Q: What are the two sequences?

A: The target is a DUF6950 domain-containing protein from Haematobacter, possibly a single domain of it: MNRQMMLFDYIAAVWSRPMDDGHDCARFADDWYRAVHGESLMPFNYRSQGRALARLRKMGFADHVAYLATRLEECPVALGQVGDIAAVPGQQYPALGIVQGEGIYAPMPTGKIVVPLTAAERMFRL

The starting design is a minibinder of 86 residues: PLRPVSSAEAALLLLRRIRRELERRARTGGAGDPEAFLREAEEYAEKIKRVFRRLGAFSEEERERIYRDFRRFVERLREEVERRRR

In silico complex, binder last:
């Protein structure tokens, strides 16, 4: 199954899920990575995004994006391809989203949004 | 600040992008094997039917229209692919 079709299935399955302790931007990106690769990027148990961030900081990472930079190949924002993981501006720290064409599907604290590719600050090859 | 995008809106955006990509491949010769390409397009048609029913955000009439419009699009892709082979 190609990546485009996999992403259609993934978004269709998860986009209506409310943002909560089990579903945040890090979980959204990690669940997608696991759907494609069969293993987790962030194999930590945490009950909330705040606790996940606190754990990452104890490990020496400023945020989820700093952690991803050690696990994934970074590429120019303009070269983002379907399924790639983007860092986009967030309220207190960068949010993670998934690229589909010229848009990035990003679950934000204010709701799940789609932003233009040009809104990305960093891009990571899936 | 952007407003939230519902799952119905997200699905429609994904569908639009899928159509653009399939159209681009058909026009530029990036389709590869024509038969496999058209089979891929048919798989999208069937997936759209399942996904849009599961979402529950569309009436039966809207779901039928979306599916039928995509089927027409697939027929246009077939015509384009066949035209390029001549």
């Amino acid at each position: 199954m190609n990546r485009q079709m996999m992403l259609f299935d993934y978004i269709a399955a998860v986009w209506s899920r409310p943002m909560d302790d089990g579903h945040d931007c890090a979980r959204f990106a990690d669940d997608w990575y696991r759907a494609v690769h069969g293993e987790s990027l962030m194999p930590f148990n945490y009950r909330s995004q705040g606790r996940a961030l606190a754990r990452l900081r104890k490990m020496g990472f400023a945020d989820h994006v700093a952690y991803l930079a050690t696990r994934l190949e970074e590429c120019p924002v303009a070269l983002g391809q379907v399924g790639d993981i983007a860092a986009v501006p967030g309220q207190q720290y960068p949010a993670l989203g998934i690229v589909q064409g010229e848009g990035i599907y990003a679950p934000m604290p204010t709701g799940k949004i789609v932003v233009p590719l040009t809104a990305a600050e960093r891009m990571f090859r899936l | 600040p952007l407003r939230p995008v519902s799952s119905a809106e997200a699905a429609l955006l994904l569908l639009r992008r899928i159509r653009r990509e399939l159209e681009r491949r058909a026009r530029t010769g990036g389709a590869g094997d024509p038969e496999a390409f058209l089979r891929e397009a048919e798989e999208y048609a069937e997936k759209i039917k399942r996904v849009f029913r599961r979402l529950g955000a569309f009436s039966e009439e809207e779901r039928e229209r979306i599916y039928r419009d995509f089927r027409r699009f697939v027929e246009r892709l077939r015509e384009e692919v066949e035209r390029r082979r001549r």

All structures and outcomes here are computed, and none is measured.

Q: Where is the site?

A: It spans the target's N-terminal region, from Met1 to Ser16, and strands and loops from Gln100 to Pro116. The binder covers it with an N-terminal loop and two helices. Each design is compared with the reference, meaning the best so far, initially the starting sequence.

Q: What does K47E, in the binder's second helix, do?

A: It is predicted to bind far worse. Lys47 lies against the target's Met5 and Phe8 and forms a salt bridge with Asp9. With glutamate there is no reliable pose to inspect, but a negative charge beside Asp9 plausibly turns attraction into repulsion. Lys47 stays.

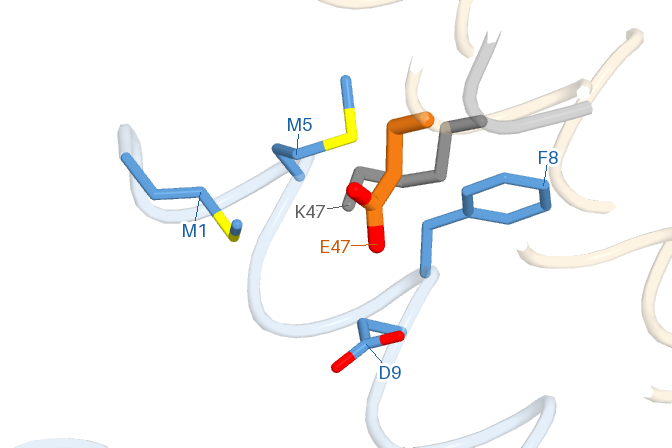
K47E with the target's Met1, Met5, Phe8 and Asp9, showing the old side chain in gray, the new one in orange and target residues in blue. Only one of the repeated predictions is pictured each time, with dashes for its possible hydrogen bonds; some don't hold up in repeat predictions, and the text doesn't count them.

Q: And E43R, one turn earlier?

A: The mutation is computed to be unfavorable and is dropped. Glu43 rests on the target's Met5. The arginine design cannot be placed with confidence, so whether charge or size is responsible stays open.

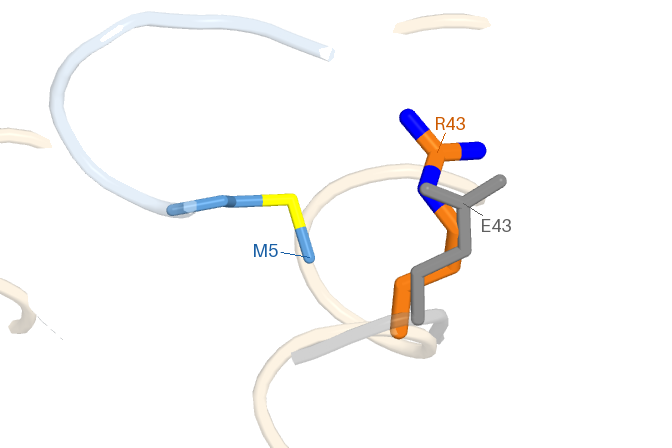
E43R beside the target's Met5.

Q: How does I48V, in the same helix, fare?

A: It is predicted to bind better and becomes the reference. Both isoleucine and valine touch the target's Phe8. Valine is one carbon smaller and may fit the ring more comfortably, though the contacts alone do not explain the gain.

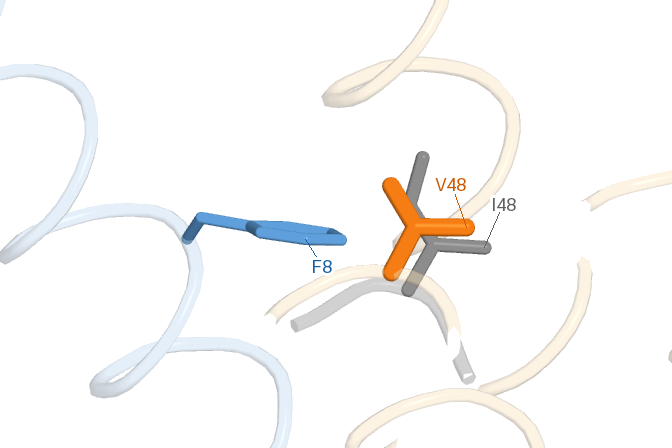
I48V beside the target's Phe8.

Q: What about L13W, in the first helix?

A: This is predicted to be very damaging, so Leu13 remains. Leucine sits against the target's Val114, whereas tryptophan yields no trustworthy pose. Its large, rigid ring may lack room beside that strand.

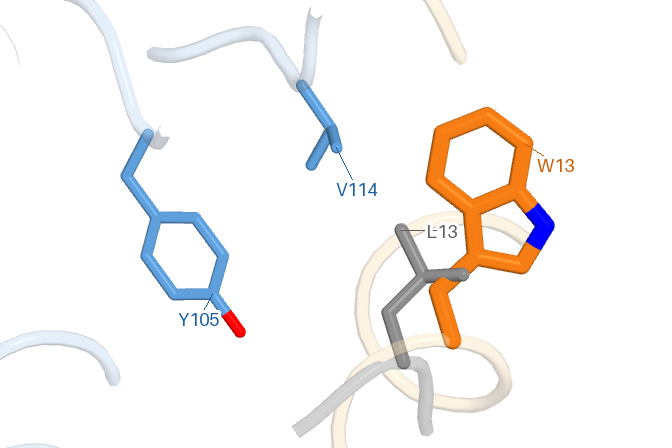
L13W with the target's Tyr105 and Val114.

Q: What happens with L14M, next door?

A: It is predicted to boost binding and is carried forward. Leu14 nestles among the target's Phe8, Ile11, Gln100 and Tyr105. Methionine keeps these neighbors, reaches Leu7 and adds a backbone hydrogen bond with Gln100. A longer, flexible nonpolar chain probably follows this pocket's shape more closely.

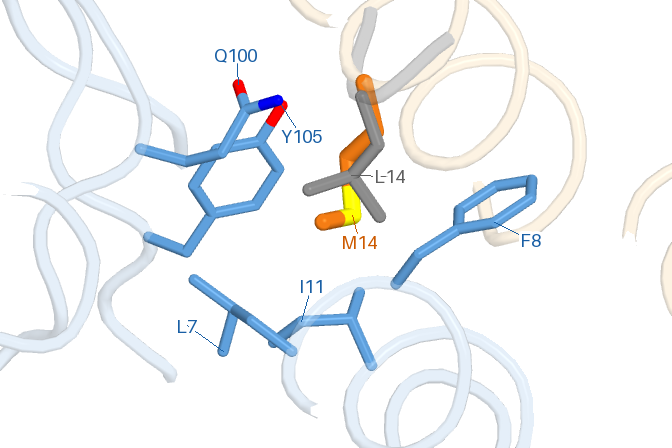
L14M among the target's Leu7, Phe8, Ile11, Gln100 and Tyr105.

Q: And R17Q, a turn further along?

A: The mutation is computed to be favorable and joins the reference. Arginine leans on the target's Gln100, while glutamine meets Gly101. The binder's Met14 also trades its contact with Leu7 for one with Ala12. A shorter, neutral side chain may let the helix settle better against this turn of the target.

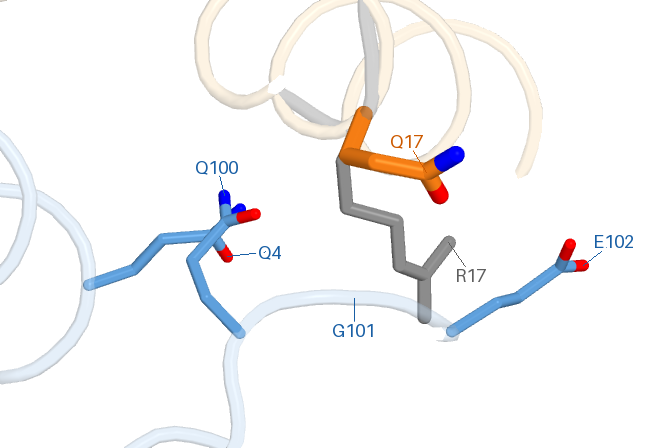
R17Q with the target's Gln4, Gln100, Gly101 and Glu102.

Q: What comes of E21V, also in the first helix?

A: Binding is predicted to be greatly diminished, and Glu21 stays. Glutamate only grazes the target's Gln4, while valine sits against it. Other contacts appear, including binder Val5 with Trp15, but the binder's Ser7 loses its hydrogen bond and packing with Ser16, and Met14 leaves Ala12. Those losses, or valine's poorer fit to a helix, may outweigh the gains.

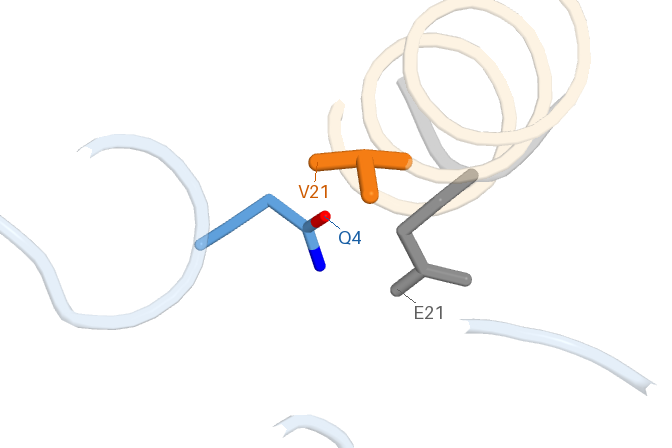
E21V beside the target's Gln4.

Q: How about L2Y, in the N-terminal loop?

A: It is predicted to be advantageous and enters the reference. Leucine by now only brushes the target's Ile113, whereas tyrosine lies across Ile113, Val115 and Pro116. A broad aromatic ring suits such a nonpolar patch and likely helps hold the loop down.

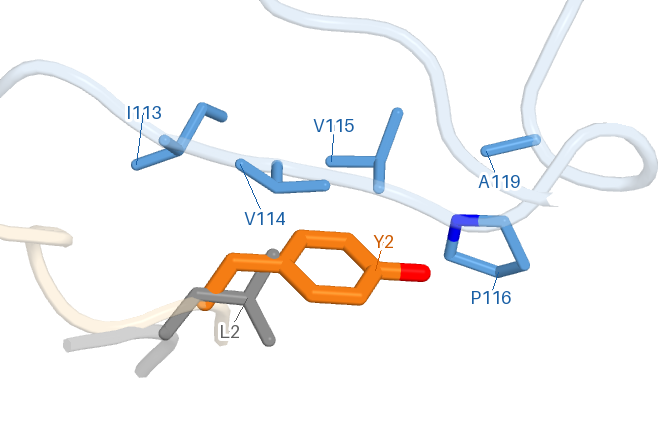
L2Y with the target's Ile113, Val114, Val115, Pro116 and Ala119.

Q: What does M14T do?

A: This design is predicted to bind much worse and is set aside. Threonine still touches the target's Phe8 and Gln100 and makes hydrogen bonds with Tyr105, but gives up methionine's packing on Ile11 and Ala12 and its backbone bond with Gln100. A short polar side chain seems to leave the pocket underfilled, despite new contacts elsewhere.

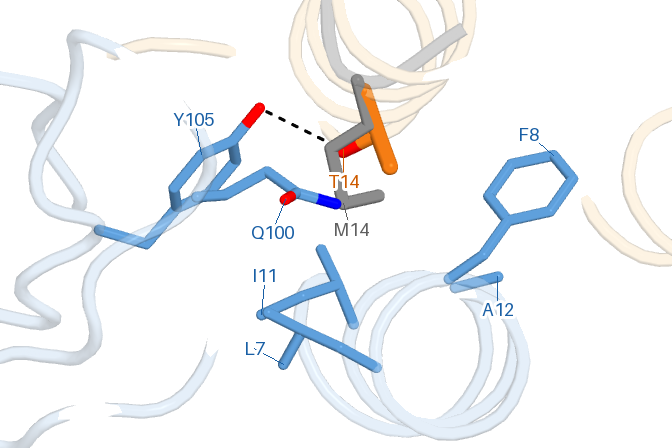
M14T among the target's Leu7, Phe8, Ile11, Ala12, Gln100 and Tyr105.

Q: And M14L, restoring the starting residue?

A: It is predicted to diminish binding, so Met14 stays. Leucine meets the target's Phe8, Ile11, Gln100 and Tyr105, but lacks the Ala12 contact and the backbone bond with Gln100. The order of methionine, then leucine, then threonine suggests that both reach and nonpolar character matter.

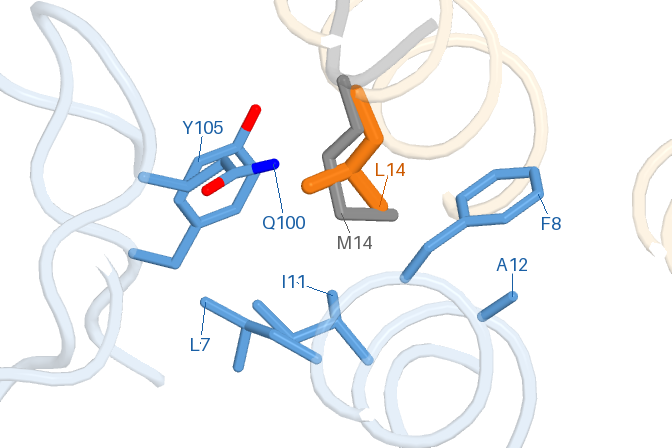
M14L among the target's Leu7, Phe8, Ile11, Ala12, Gln100 and Tyr105.

Q: What about E43F, in the second helix?

A: It is computed to be strongly unfavorable, and Glu43 is kept. Phenylalanine rests on the target's Met5 just as glutamate does, so the contacts offer no explanation. Arginine also fares worse here, hinting that the acidic group or its smaller size is preferred.

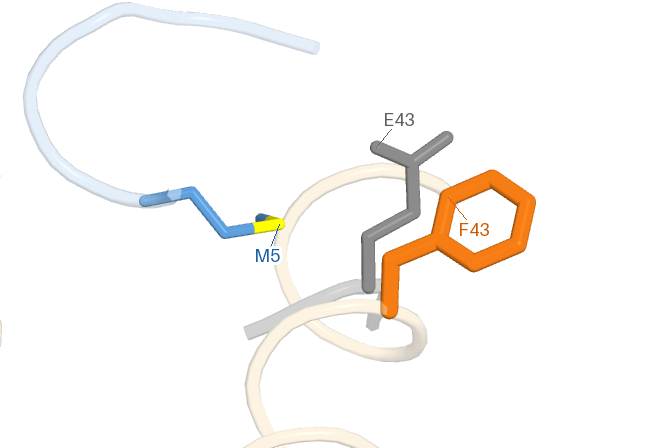
E43F beside the target's Met5.

Q: How does I18M, in the first helix, turn out?

A: It is predicted to bind worse and is not adopted. Both residues touch the target's Gln4 and Phe8. The binder's Gln17 gains contact with Gln100, but its Met14 loses Ala12 and its Tyr44 loses a hydrogen bond to the backbone of Met5. Compact, branched isoleucine may keep the helices better seated.

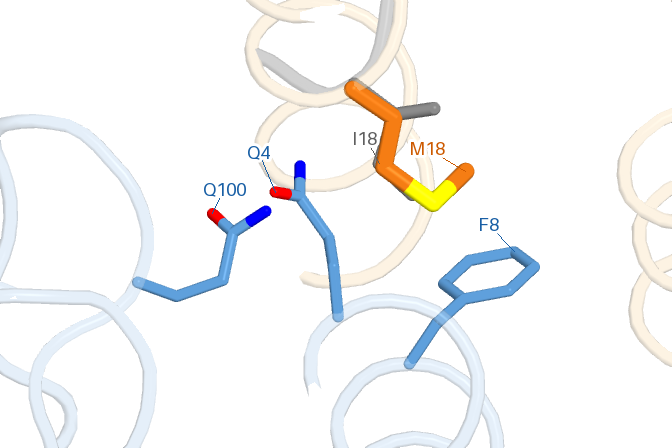
I18M with the target's Gln4, Phe8 and Gln100.

Q: And E40Y, in the second helix?

A: The mutation is predicted to be highly damaging and is discarded. Glu40 lies against the target's Met1, while tyrosine only skims Asn2 and Met5. The binder's Met14 also loses its backbone bond with Gln100, and its Ile18 leaves Gln4, suggesting that the ring disturbs the fit more widely.

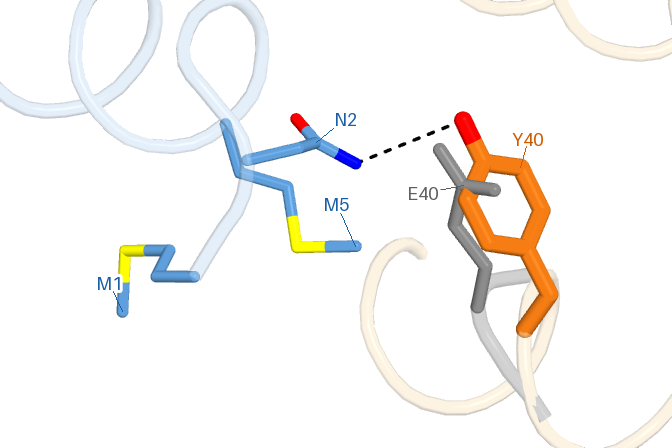
E40Y with the target's Met1, Asn2 and Met5.

Q: What does Y44L, one turn on, do?

A: It is predicted to diminish binding sharply, so Tyr44 remains. Tyrosine covers the target's Met1 and Met5 and forms a hydrogen bond with the Met5 backbone. Leucine, with no ring or hydroxyl, keeps only the packing on Met5. The binder also loses Arg54's salt bridge with Asp9, Glu43's contact with Met5 and Met14's with Ala12, so tyrosine probably steadies the whole helix.

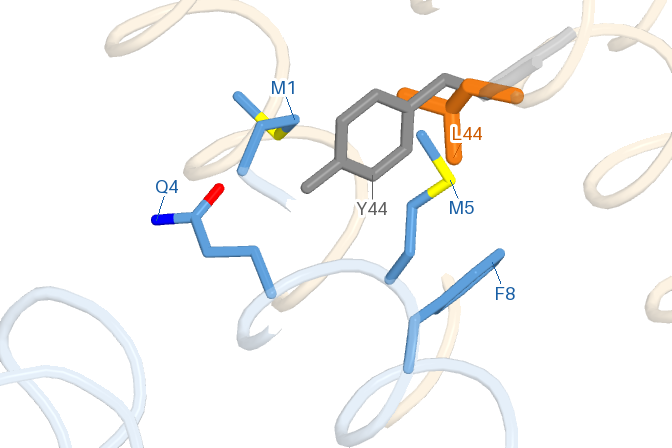
Y44L with the target's Met1, Gln4, Met5 and Phe8.

Q: What about E40R?

A: It is computed to be unfavorable, and Glu40 stays. Arginine touches the target's Met1 as glutamate does, leaving the drop unexplained by contacts. Both replacements here are larger and remove a negative charge, which could matter near the target's N-terminus.

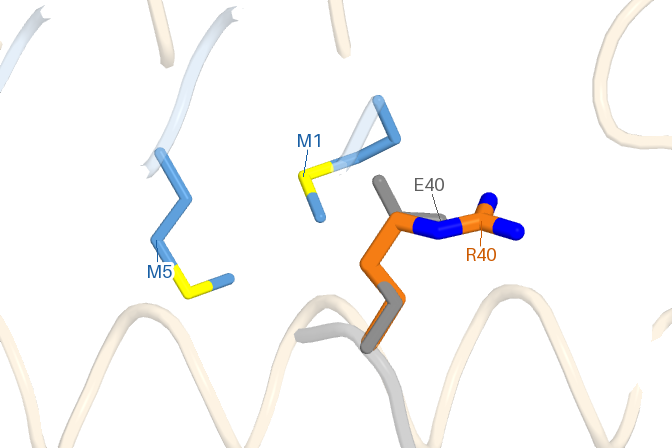
E40R with the target's Met1 and Met5.

Q: And V5D, in the N-terminal loop?

A: It is predicted to bind far worse and is left out. Val5 lies against the target's Val114, and its backbone makes hydrogen bonds with Trp15 and the backbone of Lys112. Aspartate holds no lasting contact. The binder's Tyr2 loses Pro116, Pro4 loses Gly111 and Met14 loses Ala12, although Ser6, Glu9 and Leu13 find new partners. A charged group beside a nonpolar strand likely displaces the loop.

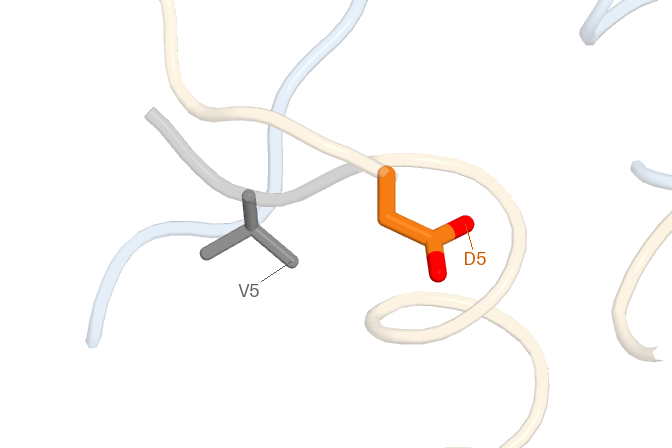
V5D, with the old binder laid onto the new pose and no target residue near enough to be drawn.

Q: Which design is best overall?

A: The one carrying L2Y, L14M, R17Q and I48V, which is predicted to bind far better than the start, with a confidently modelled interface: PYRPVSSAEAALLMLRQIRRELERRARTGGAGDPEAFLREAEEYAEKVKRVFRRLGAFSEEERERIYRDFRRFVERLREEVERRRR

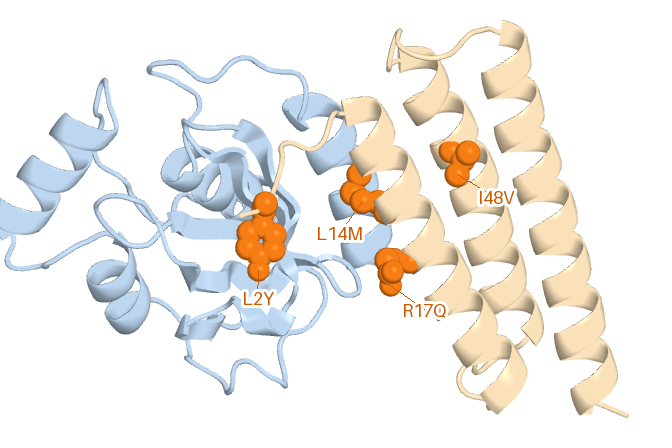
The whole final complex, with the target in pale blue, the binder in pale orange and the side chains that differ from the start as orange spheres.

Q: What does this target want from a binder?

A: In the binder's loop, the predictions favor tyrosine at position 2, over the target's Ile113, Val115 and Pro116, and valine at 5, with its backbone bonded to Lys112 and Trp15. In the first helix they favor long, nonpolar methionine at 14, between the target's Phe8, Ile11 and Tyr105, along with glutamine at 17 and isoleucine at 18. In the second they favor tyrosine at 44 for the target's Met5, valine at 48 for Phe8, and lysine at 47 near Asp9, which forms a salt bridge with binder Arg54 in the final model.

They disfavor acidic residues at binder positions 5 and 47, tryptophan at 13, shorter side chains at 14, methionine at 18 and leucine at 44. They also favor keeping glutamate over valine at 21, and over arginine or the aromatic residues tried at 40 and 43.